A leucine on one of the target's helices sits beside a proline, making a small greasy patch with an arginine just beyond it. The target is a GNAT family N-acetyltransferase from Enterobacterales, and its partner here is a 76-residue minibinder. The structures are computed, and the effect of each mutation is inferred from the predicted interface rather than measured.

The target sequence is: MPVRLATETDAAALIALDSVAQHEPPRAAQIRTWCGQGICYLAEEQGVVMGYGVLHYHFFGCGFIEMLMIGERYRRRGVGQALIAALKSHCRHPKLFTSTNRSNLPMQRLLLNAGFVASGQIDNLDDGDPERVFFIPAR

The starting design is: LEDPEHIVVVVKVKRGKLEFFEFYVFKKEDREKAEKLAEEYRKKGLKAEIMTRKEKDKFEDEHGDELLYDLRRRPR

Modelled complex:
């Protein structure tokens, strides 16, 4: 499955794909920013965008997946695994982290299946729904 | 996350027109906490169900099109 760096010209397609962006204008603005910063990677097949992931190095200097999103029509087609593999491949730091809420069991399962391991918890972001941190060696 | 004795509270959450499922896993001995959480959501008018890990896996398969695969379902 092809994964490539997104540019600003891809932002409209990613915004249309992202279910949260349809209802939350700040998400749409974030997607434009990530594409402009050159840190957004997208999975596509025959010109159809199927998901995206965002990688930066602002988590204690380590690689961090800020966002991973798979379009609702592309579940169980290996999009998430392909994005994670690409983000690992592009990660310039030996340590790669990410996080998601306790309640986000589908994403936690995807991360665990990709080889991430639990690496802590951050309280106080959402009442009753702490952020779970995950880790994988990238190099 | 994979303990077969775990209990899962499944909640259908609404944010405007966006709907998605939240899954709260509890140890078997914490059933009272799971029931309390489900009741709190029901008091808010939301659908909340308690199921086993096996029932949760079947639920995820049956409701695949309604699952939201997004690390950040809530902006911060």
């Amino acid at each position: 499955m092809p994964v490539r760096l997104a540019t600003e010209t891809d932002a409209a397609a990613l915004i249309a794909l992202d279910s949260v962006a349809q209802h939350e204008p700040p998400r749409a603005a974030q997607i434009r920013t990530w594409c402009g910063q050159g840190i957004c990677y997208l999975a596509e097949e025959q010109g159809v965008v199927m998901g995206y992931g965002v990688l930066h190095y602002h988590f204690f200097g380590c690689g961090f997946i800020e966002m991973l999103m798979i379009g609702e029509r592309y579940r169980r087609r290996g999009v998430g695994q392909a994005l994670i593999a690409a983000l690992k491949s592009h990660c310039r730091h030996p340590k790669l982290f990410t996080s998601t809420n306790r309640s986000n069991l589908p994403m936690q399962r995807l991360l665990l299946n990709a080889g991430f391991v639990a690496s802590g918890q951050i309280d106080n972001l959402d009442d009753g729904d702490p952020e779970r941190v995950f880790f994988i060696p990238a190099r | 996350l994979e303990d077969p004795e775990h209990i899962v509270v499944v909640v259908k959450v609404k944010r405007g027109k966006l709907e998605f499922f939240e899954f709260y896993v509890f140890k078997k001995e914490d059933r009272e906490k799971a029931e309390k959480l489900a009741e709190e959501y029901r008091k808010k008018g939301l659908k909340a169900e308690i199921m086993t890990r096996k029932e949760k896996d079947k639920f995820e398969d049956e409701h695949g099109d309604e699952l939201l695969y997004d690390l950040r379902r809530r902006p911060r």

That patch is target L105 and P106, with R109 alongside, and the binder faces it with its second strand and second helix. The binder's C-terminal loop runs along the target strand carrying M67 to I70 and ends in a cluster of arginines.

The first design, F to Y at position 26 with L to S at position 71, is worth a look because it greatly impairs predicted binding. Binder F26, on the second strand, only grazes target R102, whereas L71 in the loop nestles against target M67, L68, T100 and M107. The variant has no reliable placement. Losing that hydrophobic contact is the likelier cause, though the two mutations are not separated.

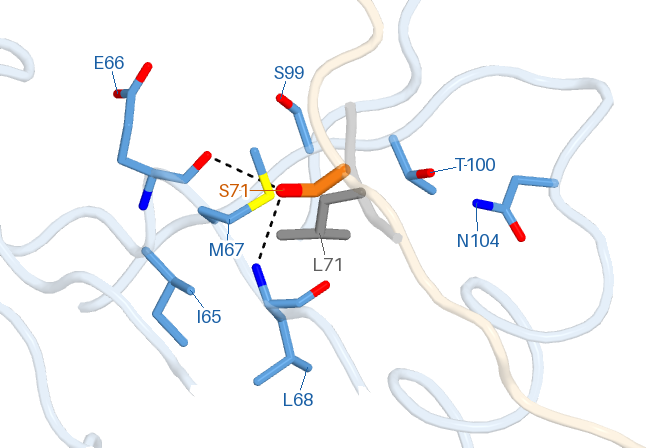
L to S at position 71, with the old side chain gray, the new one orange, and target residues including M67, L68 and T100 blue. Only one of the repeated predictions is pictured each time, with dashes for its possible hydrogen bonds; the description keeps to bonds found in a majority of the models.

With E to T at position 22 and Y to Q at position 24, the modelled complex seems far more loosely bound than the start. Both original strand residues rest on target S103, and the tyrosine also covers target R102 and D129. No convincing pose remains. Removing an acid near D129 ought to be harmless, so I suspect the lost ring, but either mutation could be responsible.

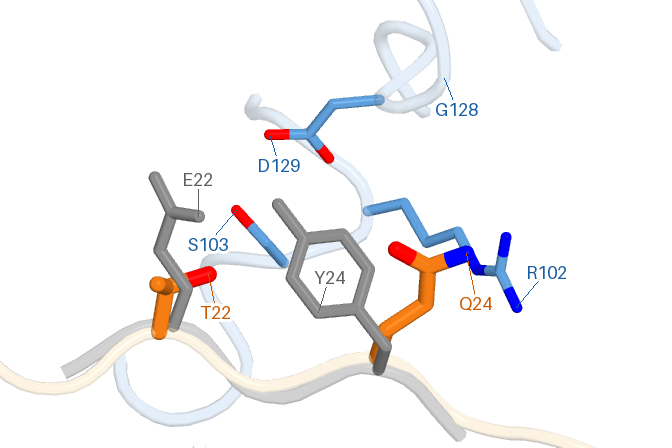
E to T at position 22 and Y to Q at position 24, laid onto the earlier pose beside target R102, S103 and D129.

As a variant of the starting design, R to L at position 74 is predicted to be a much weaker binder. This loop arginine lies against target D129 and forms a salt bridge with it. Leucine offers nothing to a carboxylate, and the binder no longer docks with any certainty, which suggests that the charge matters here.

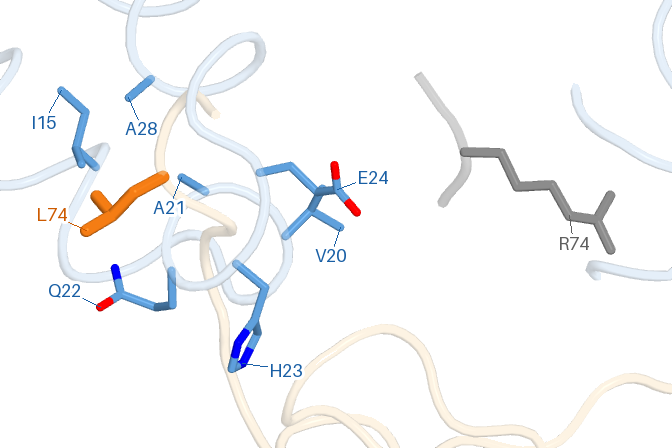
R to L at position 74, overlaid on the earlier pose, with target V20, H23 and E24 among the residues drawn.

For R to I at position 72, the direction of predicted binding is steeply downward. The loop arginine pairs with target E131, lies on M67, and hydrogen bonds to the backbone of E66 and S99. A short, branched hydrocarbon cannot reproduce that polar network, which probably explains why no dependable pose emerges.

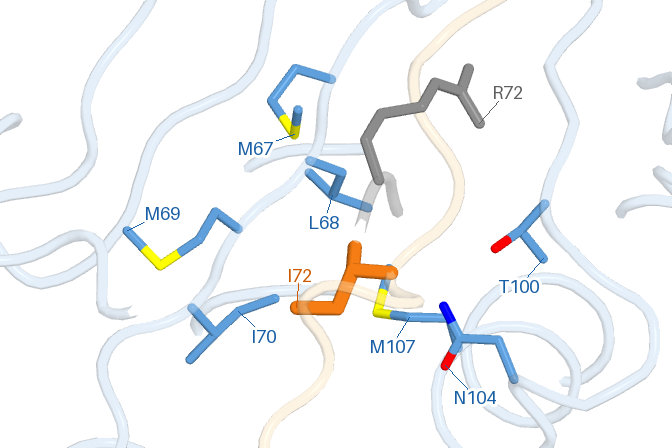
R to I at position 72, overlaid on the earlier pose, with target residues including M67, L68 and T100.

With L to S at position 18 introduced, the computed affinity falls. The leucine, on the second strand, leans on target S19, V20 and H23, while serine makes only a hydrogen bond to the backbone of S19. Binder D70 also gains a bond to that target serine, and binder E60 loses its salt bridge to target R109. The new bonds apparently do not repay what is lost.

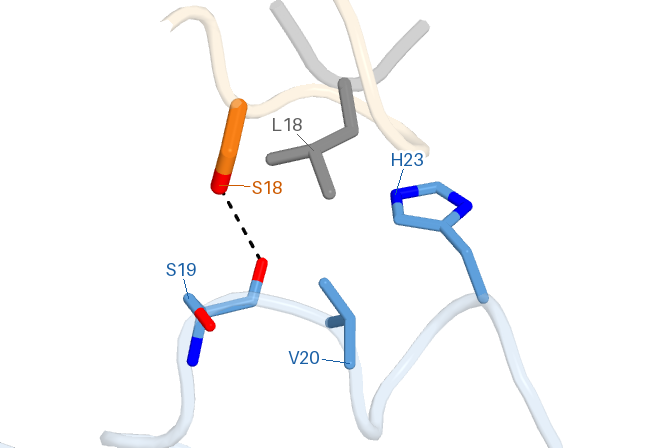
L to S at position 18, beside target S19, V20 and H23.

R to A at position 15 deserves a look because it sharply weakens predicted binding. From the first strand, the arginine reaches target E24 to form a salt bridge. Alanine has neither the length nor the charge, and either loss could be why the binder's placement becomes uncertain. The starting design is still the current lead.

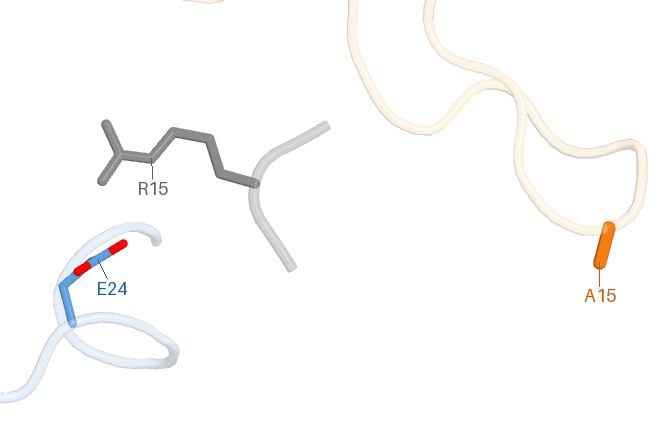
R to A at position 15, laid onto the earlier pose, with target E24.

With E to L at position 60, the modelled complex seems far more tightly bound. The glutamate, on the second helix, forms a salt bridge with target R109; leucine instead sits against both P106 and R109. Binder D61 takes up pairing with that arginine as D57 lets go, binder L67 settles on target P106, and binder R73 pairs with target D129. My reading is that this spot prefers a nonpolar cover, with a neighbour handling the charge. This design becomes the current lead.

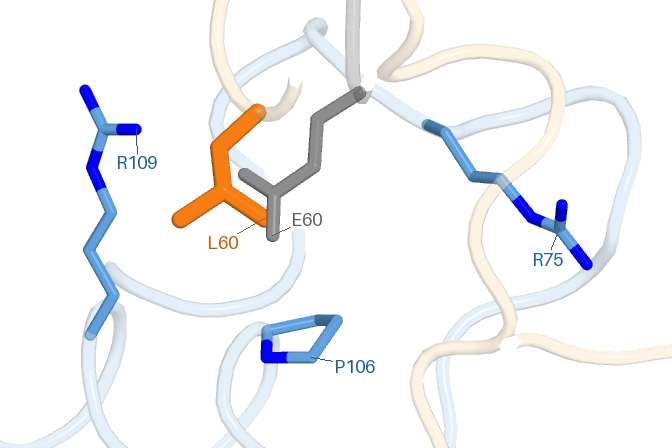
E to L at position 60, with target R75, P106 and R109.

As a variant of the current lead, E to K at position 22 is a weaker binder in the prediction. On paper it is attractive, since lysine keeps the contact with target S103 and turns a repulsion from D129 into a salt bridge. However, binder R73 loses its own bridge to target D129 and moves its hydrogen bond from target S103 to N104. The lysine may simply be competing for an acid that already has partners.

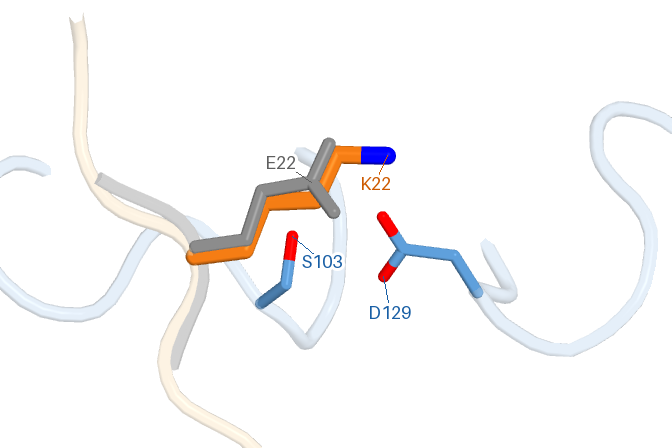
E to K at position 22, beside target S103 and D129.

For F to Y at position 21, predicted binding moves in neither direction to speak of. Either ring on the second strand only brushes target S103, so the added hydroxyl seems to have little to do. The current lead keeps its phenylalanine.

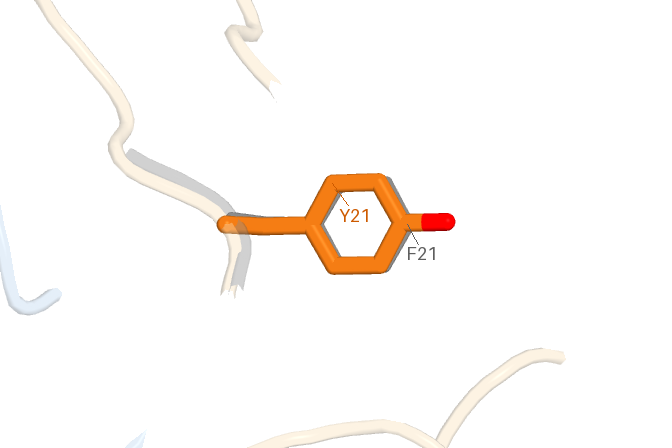
F to Y at position 21, with no target residue near enough to be drawn.

Once F to V at position 23 and K to E at position 56 are introduced, the expected affinity falls steeply. Binder F23 covers target L105 and P106 from the strand, and binder K56 meets L105 from the helix. The variant cannot be placed reliably. Valine may be too small to cover the patch, and glutamate adds another acid to an already acidic stretch of helix, but their shares of the loss are unknown.

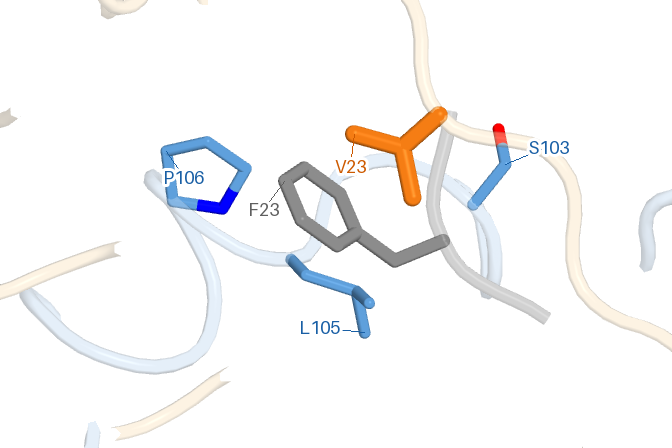
F to V at position 23, with target S103, L105 and P106.

The pairing of E to D at position 22 with D to K at position 57 merits attention because it badly impairs modelled binding. Aspartate stays on target S103 and adds a hydrogen bond to it. On the helix, a glancing contact with target R109 gives way to a lysine with no steady partner, and binder K56 comes off target L105. A positive charge near R109 could be unwelcome, but the contacts do not really explain so large a drop.

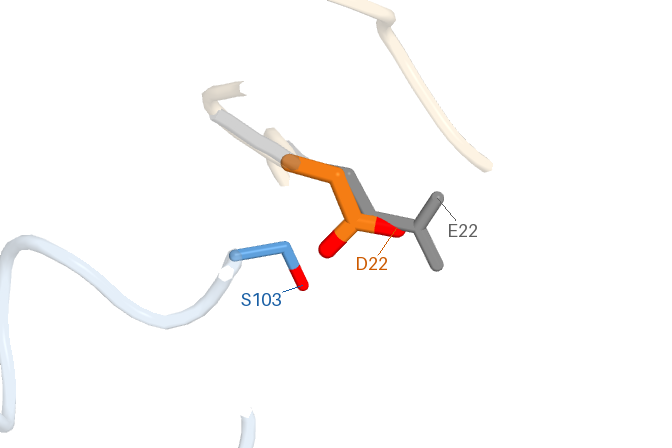
E to D at position 22, beside target S103.

With F to N at position 23 and L to M at position 71, the predicted complex looks much looser. Asparagine puts a polar amide where a ring covers target L105 and P106, while methionine changes the shape that fits among target M67, L68, T100 and M107. Two hydrophobic contacts are altered at once and no trustworthy pose results, so neither mutation can be singled out.

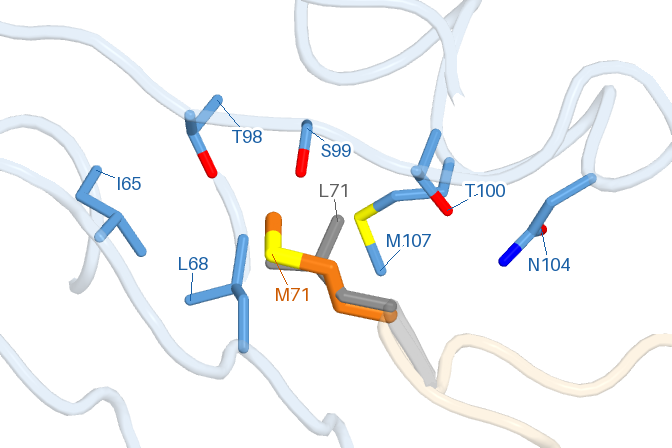
L to M at position 71, with target residues including I65, L68, T100 and M107.

Set against the current lead, R to Y at position 53 is predicted to be a stronger binder. The arginine, on the second helix, has no lasting contact with the target, whereas tyrosine lays its ring on target L105. Binder V8 joins it there, and binder E2 gains a salt bridge to target R132. Meanwhile binder R15 trades its bridge to target E24 for a hydrogen bond to the backbone of S19, so that particular bridge appears dispensable. Fuller burial of L105 is a plausible source of the gain, and the tyrosine is carried forward.

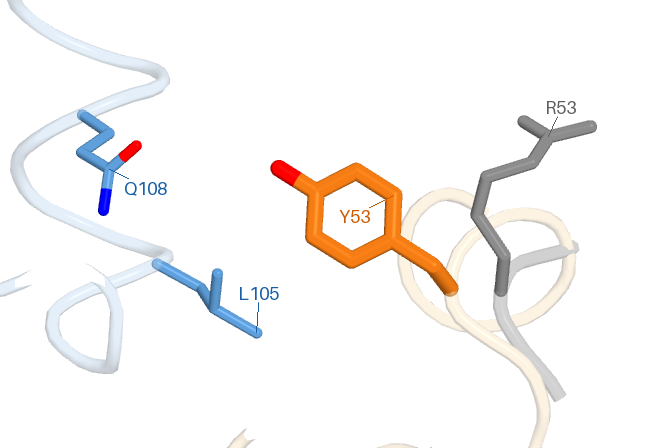
R to Y at position 53, with the old binder laid onto the new pose beside target L105 and Q108.

For L to M at position 60 together with D to N at position 65, the direction of predicted binding is upward. Methionine touches target L105, P106 and R109, just as leucine does by now. In the loop, asparagine keeps a backbone hydrogen bond to target R75 but gives up the salt bridge to R76. The flexible methionine may fit the patch more closely, although the contacts offer no clear explanation and neither mutation is tested alone. Both pass into the current lead.

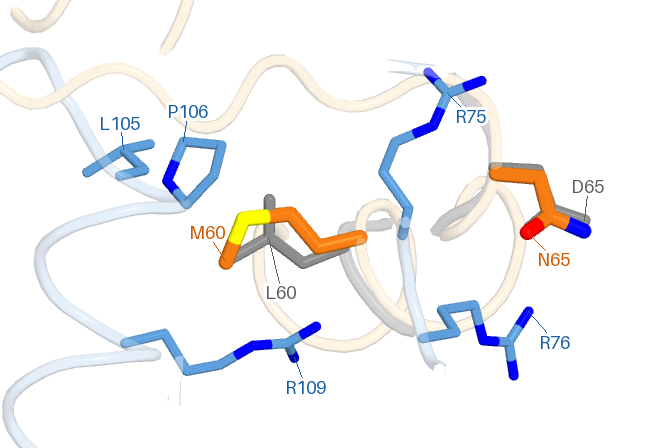
L to M at position 60 and D to N at position 65, with target R75, R76, L105, P106 and R109.

With R to D at position 15 and L to F at position 71 in place, the computed affinity drops a long way. In the current lead, binder R15 bonds to the backbone of target S19 and rests on H23, and binder L71 now touches target I65 as well as its original partners. The variant finds no settled pose. Aspartate is short and may be repelled by target E24, while phenylalanine may overfill the leucine's pocket.

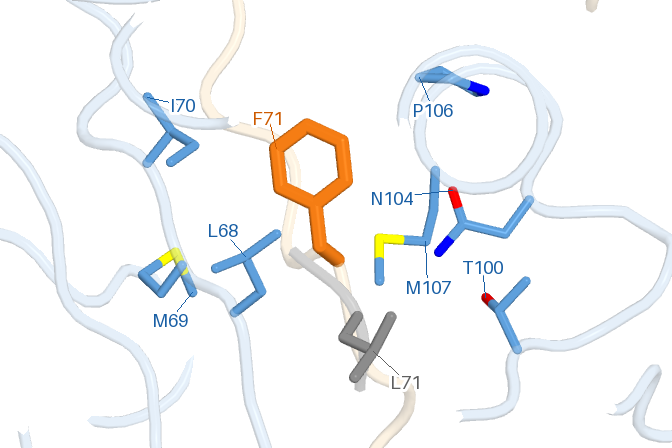
L to F at position 71, with target residues including L68, T100 and M107.

D to E at position 70 is worth examining because it impairs predicted binding with just one extra methylene. Both loop acids hydrogen bond to target S19, touch M69 and keep a backbone bond to N104, and both sit near the like charge of target D18. Glutamate, however, loses the salt bridge to target R27. The shorter side chain probably holds its carboxylate at a better distance, and the aspartate stays.

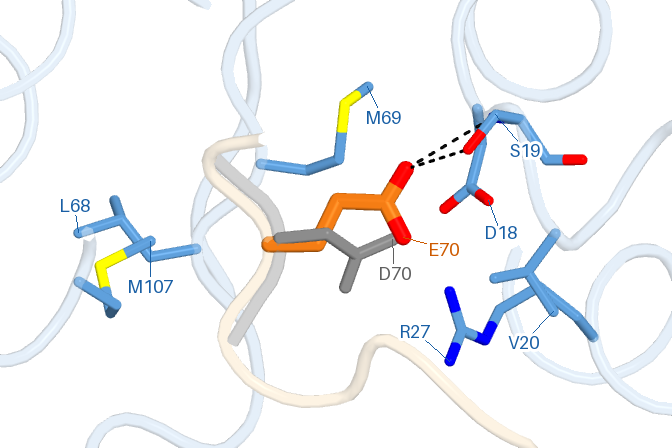
D to E at position 70, with target residues including D18, S19, R27 and M69.

With Y to V at position 69 and L to V at position 71, the modelled complex seems far less tightly bound. Binder Y69 pairs its backbone with target I70 and spreads over I70, R75, P106 and M107, next to the pocket that binder L71 fills. Valines could in principle keep the backbone bonds, yet the pose becomes unreliable. That suggests the loop also needs side-chain bulk at one or both positions.

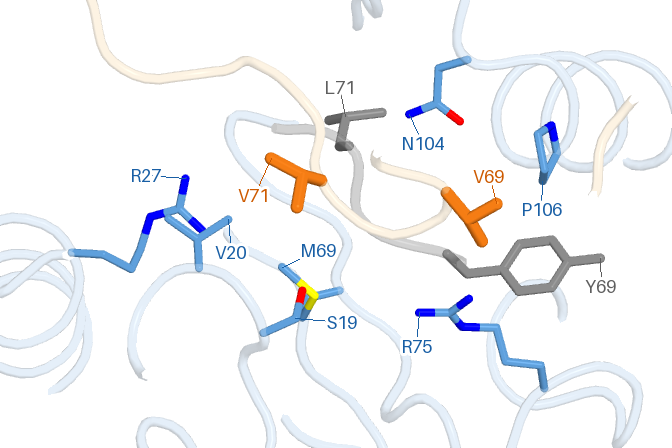
Y to V at position 69 and L to V at position 71, with target residues including M69, R75, N104 and P106.

As a variant of the current lead, G to I at position 64 with L to I at position 71 is expected to bind much more weakly. Loop position 64 only skims the target with either residue. Isoleucine at 71 keeps the backbone bonds but no longer packs against target I65 or T100, and binder R15 and L18 lose their contacts with target S19. Branching close to the backbone may suit the pocket poorly, though replacing a glycine could also strain the loop.

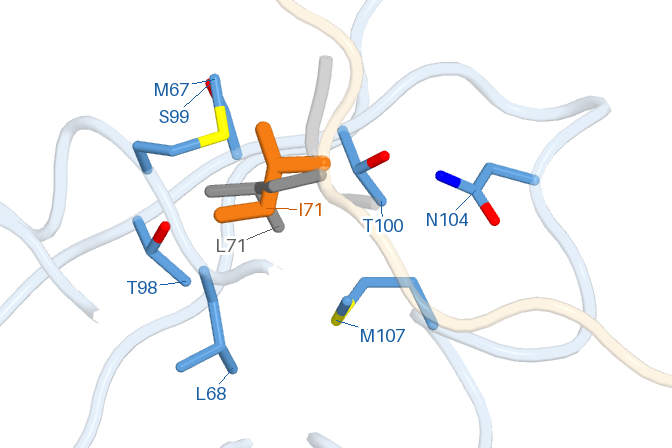
L to I at position 71, with target residues including M67, L68, T100 and M107.

For L to W at position 68, predicted binding heads sharply downward. The loop leucine rests on target S19, whereas tryptophan lies on V20. Binder L18 comes off target S19, and binder R15 leaves target S19 and H23 to pair with E24 again. The large ring seems to disturb its neighbours' fit along this target loop, and the restored salt bridge does not make up for it.

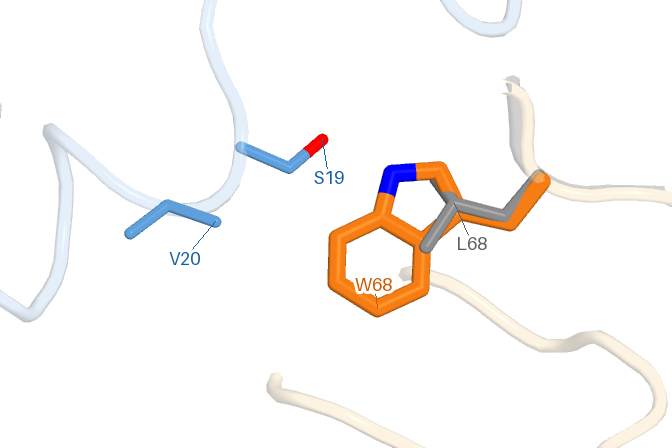
L to W at position 68, beside target S19 and V20.

The best design overall carries R to Y at position 53, E to M at position 60 by way of leucine, and D to N at position 65. It is predicted to bind far better than the start, with a confidently modelled interface.

Its sequence is: LEDPEHIVVVVKVKRGKLEFFEFYVFKKEDREKAEKLAEEYRKKGLKAEIMTYKEKDKFMDEHGNELLYDLRRRPR

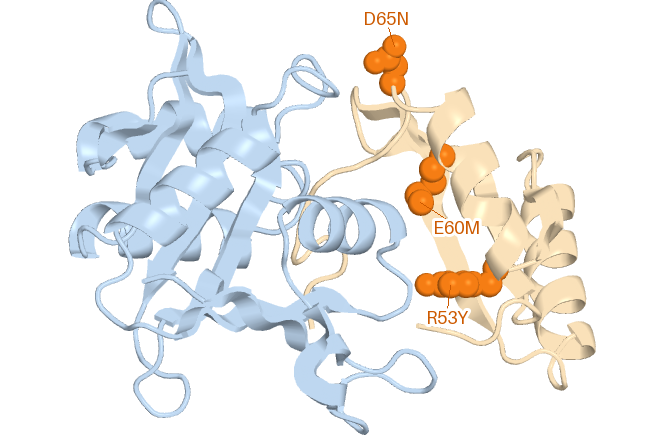
The whole final complex, with the target pale blue, the binder pale orange, and the side chains that differ from the start as orange spheres.

What the predictions favor is, first, a nonpolar cover over target L105 and P106. The binder supplies it with aromatic rings at 23 and 53 and methionine or leucine at 60, helped by V8, V25 and K56. Acids at binder positions 57 and 61 can then look after target R109, and a neutral asparagine is accommodated at 65.

They also favor a closely fitted C-terminal loop, with tyrosine at 69, the short aspartate at 70 for target R27, leucine at 71 for the hydrophobic pocket, and arginines at 72 and 74 for target E131 and D129. The case for binder positions 23, 69 and 71 rests on contacts and paired mutations, although every design that replaces L71 fares far worse. Along the target loop from S19 to E24, the preference is for arginine at binder position 15 and leucines at 18 and 68. The predictions argue against shrinking these side chains, making the hydrophobic ones polar, putting a bulky ring at 68, or adding a salt bridge to an acid that already has partners.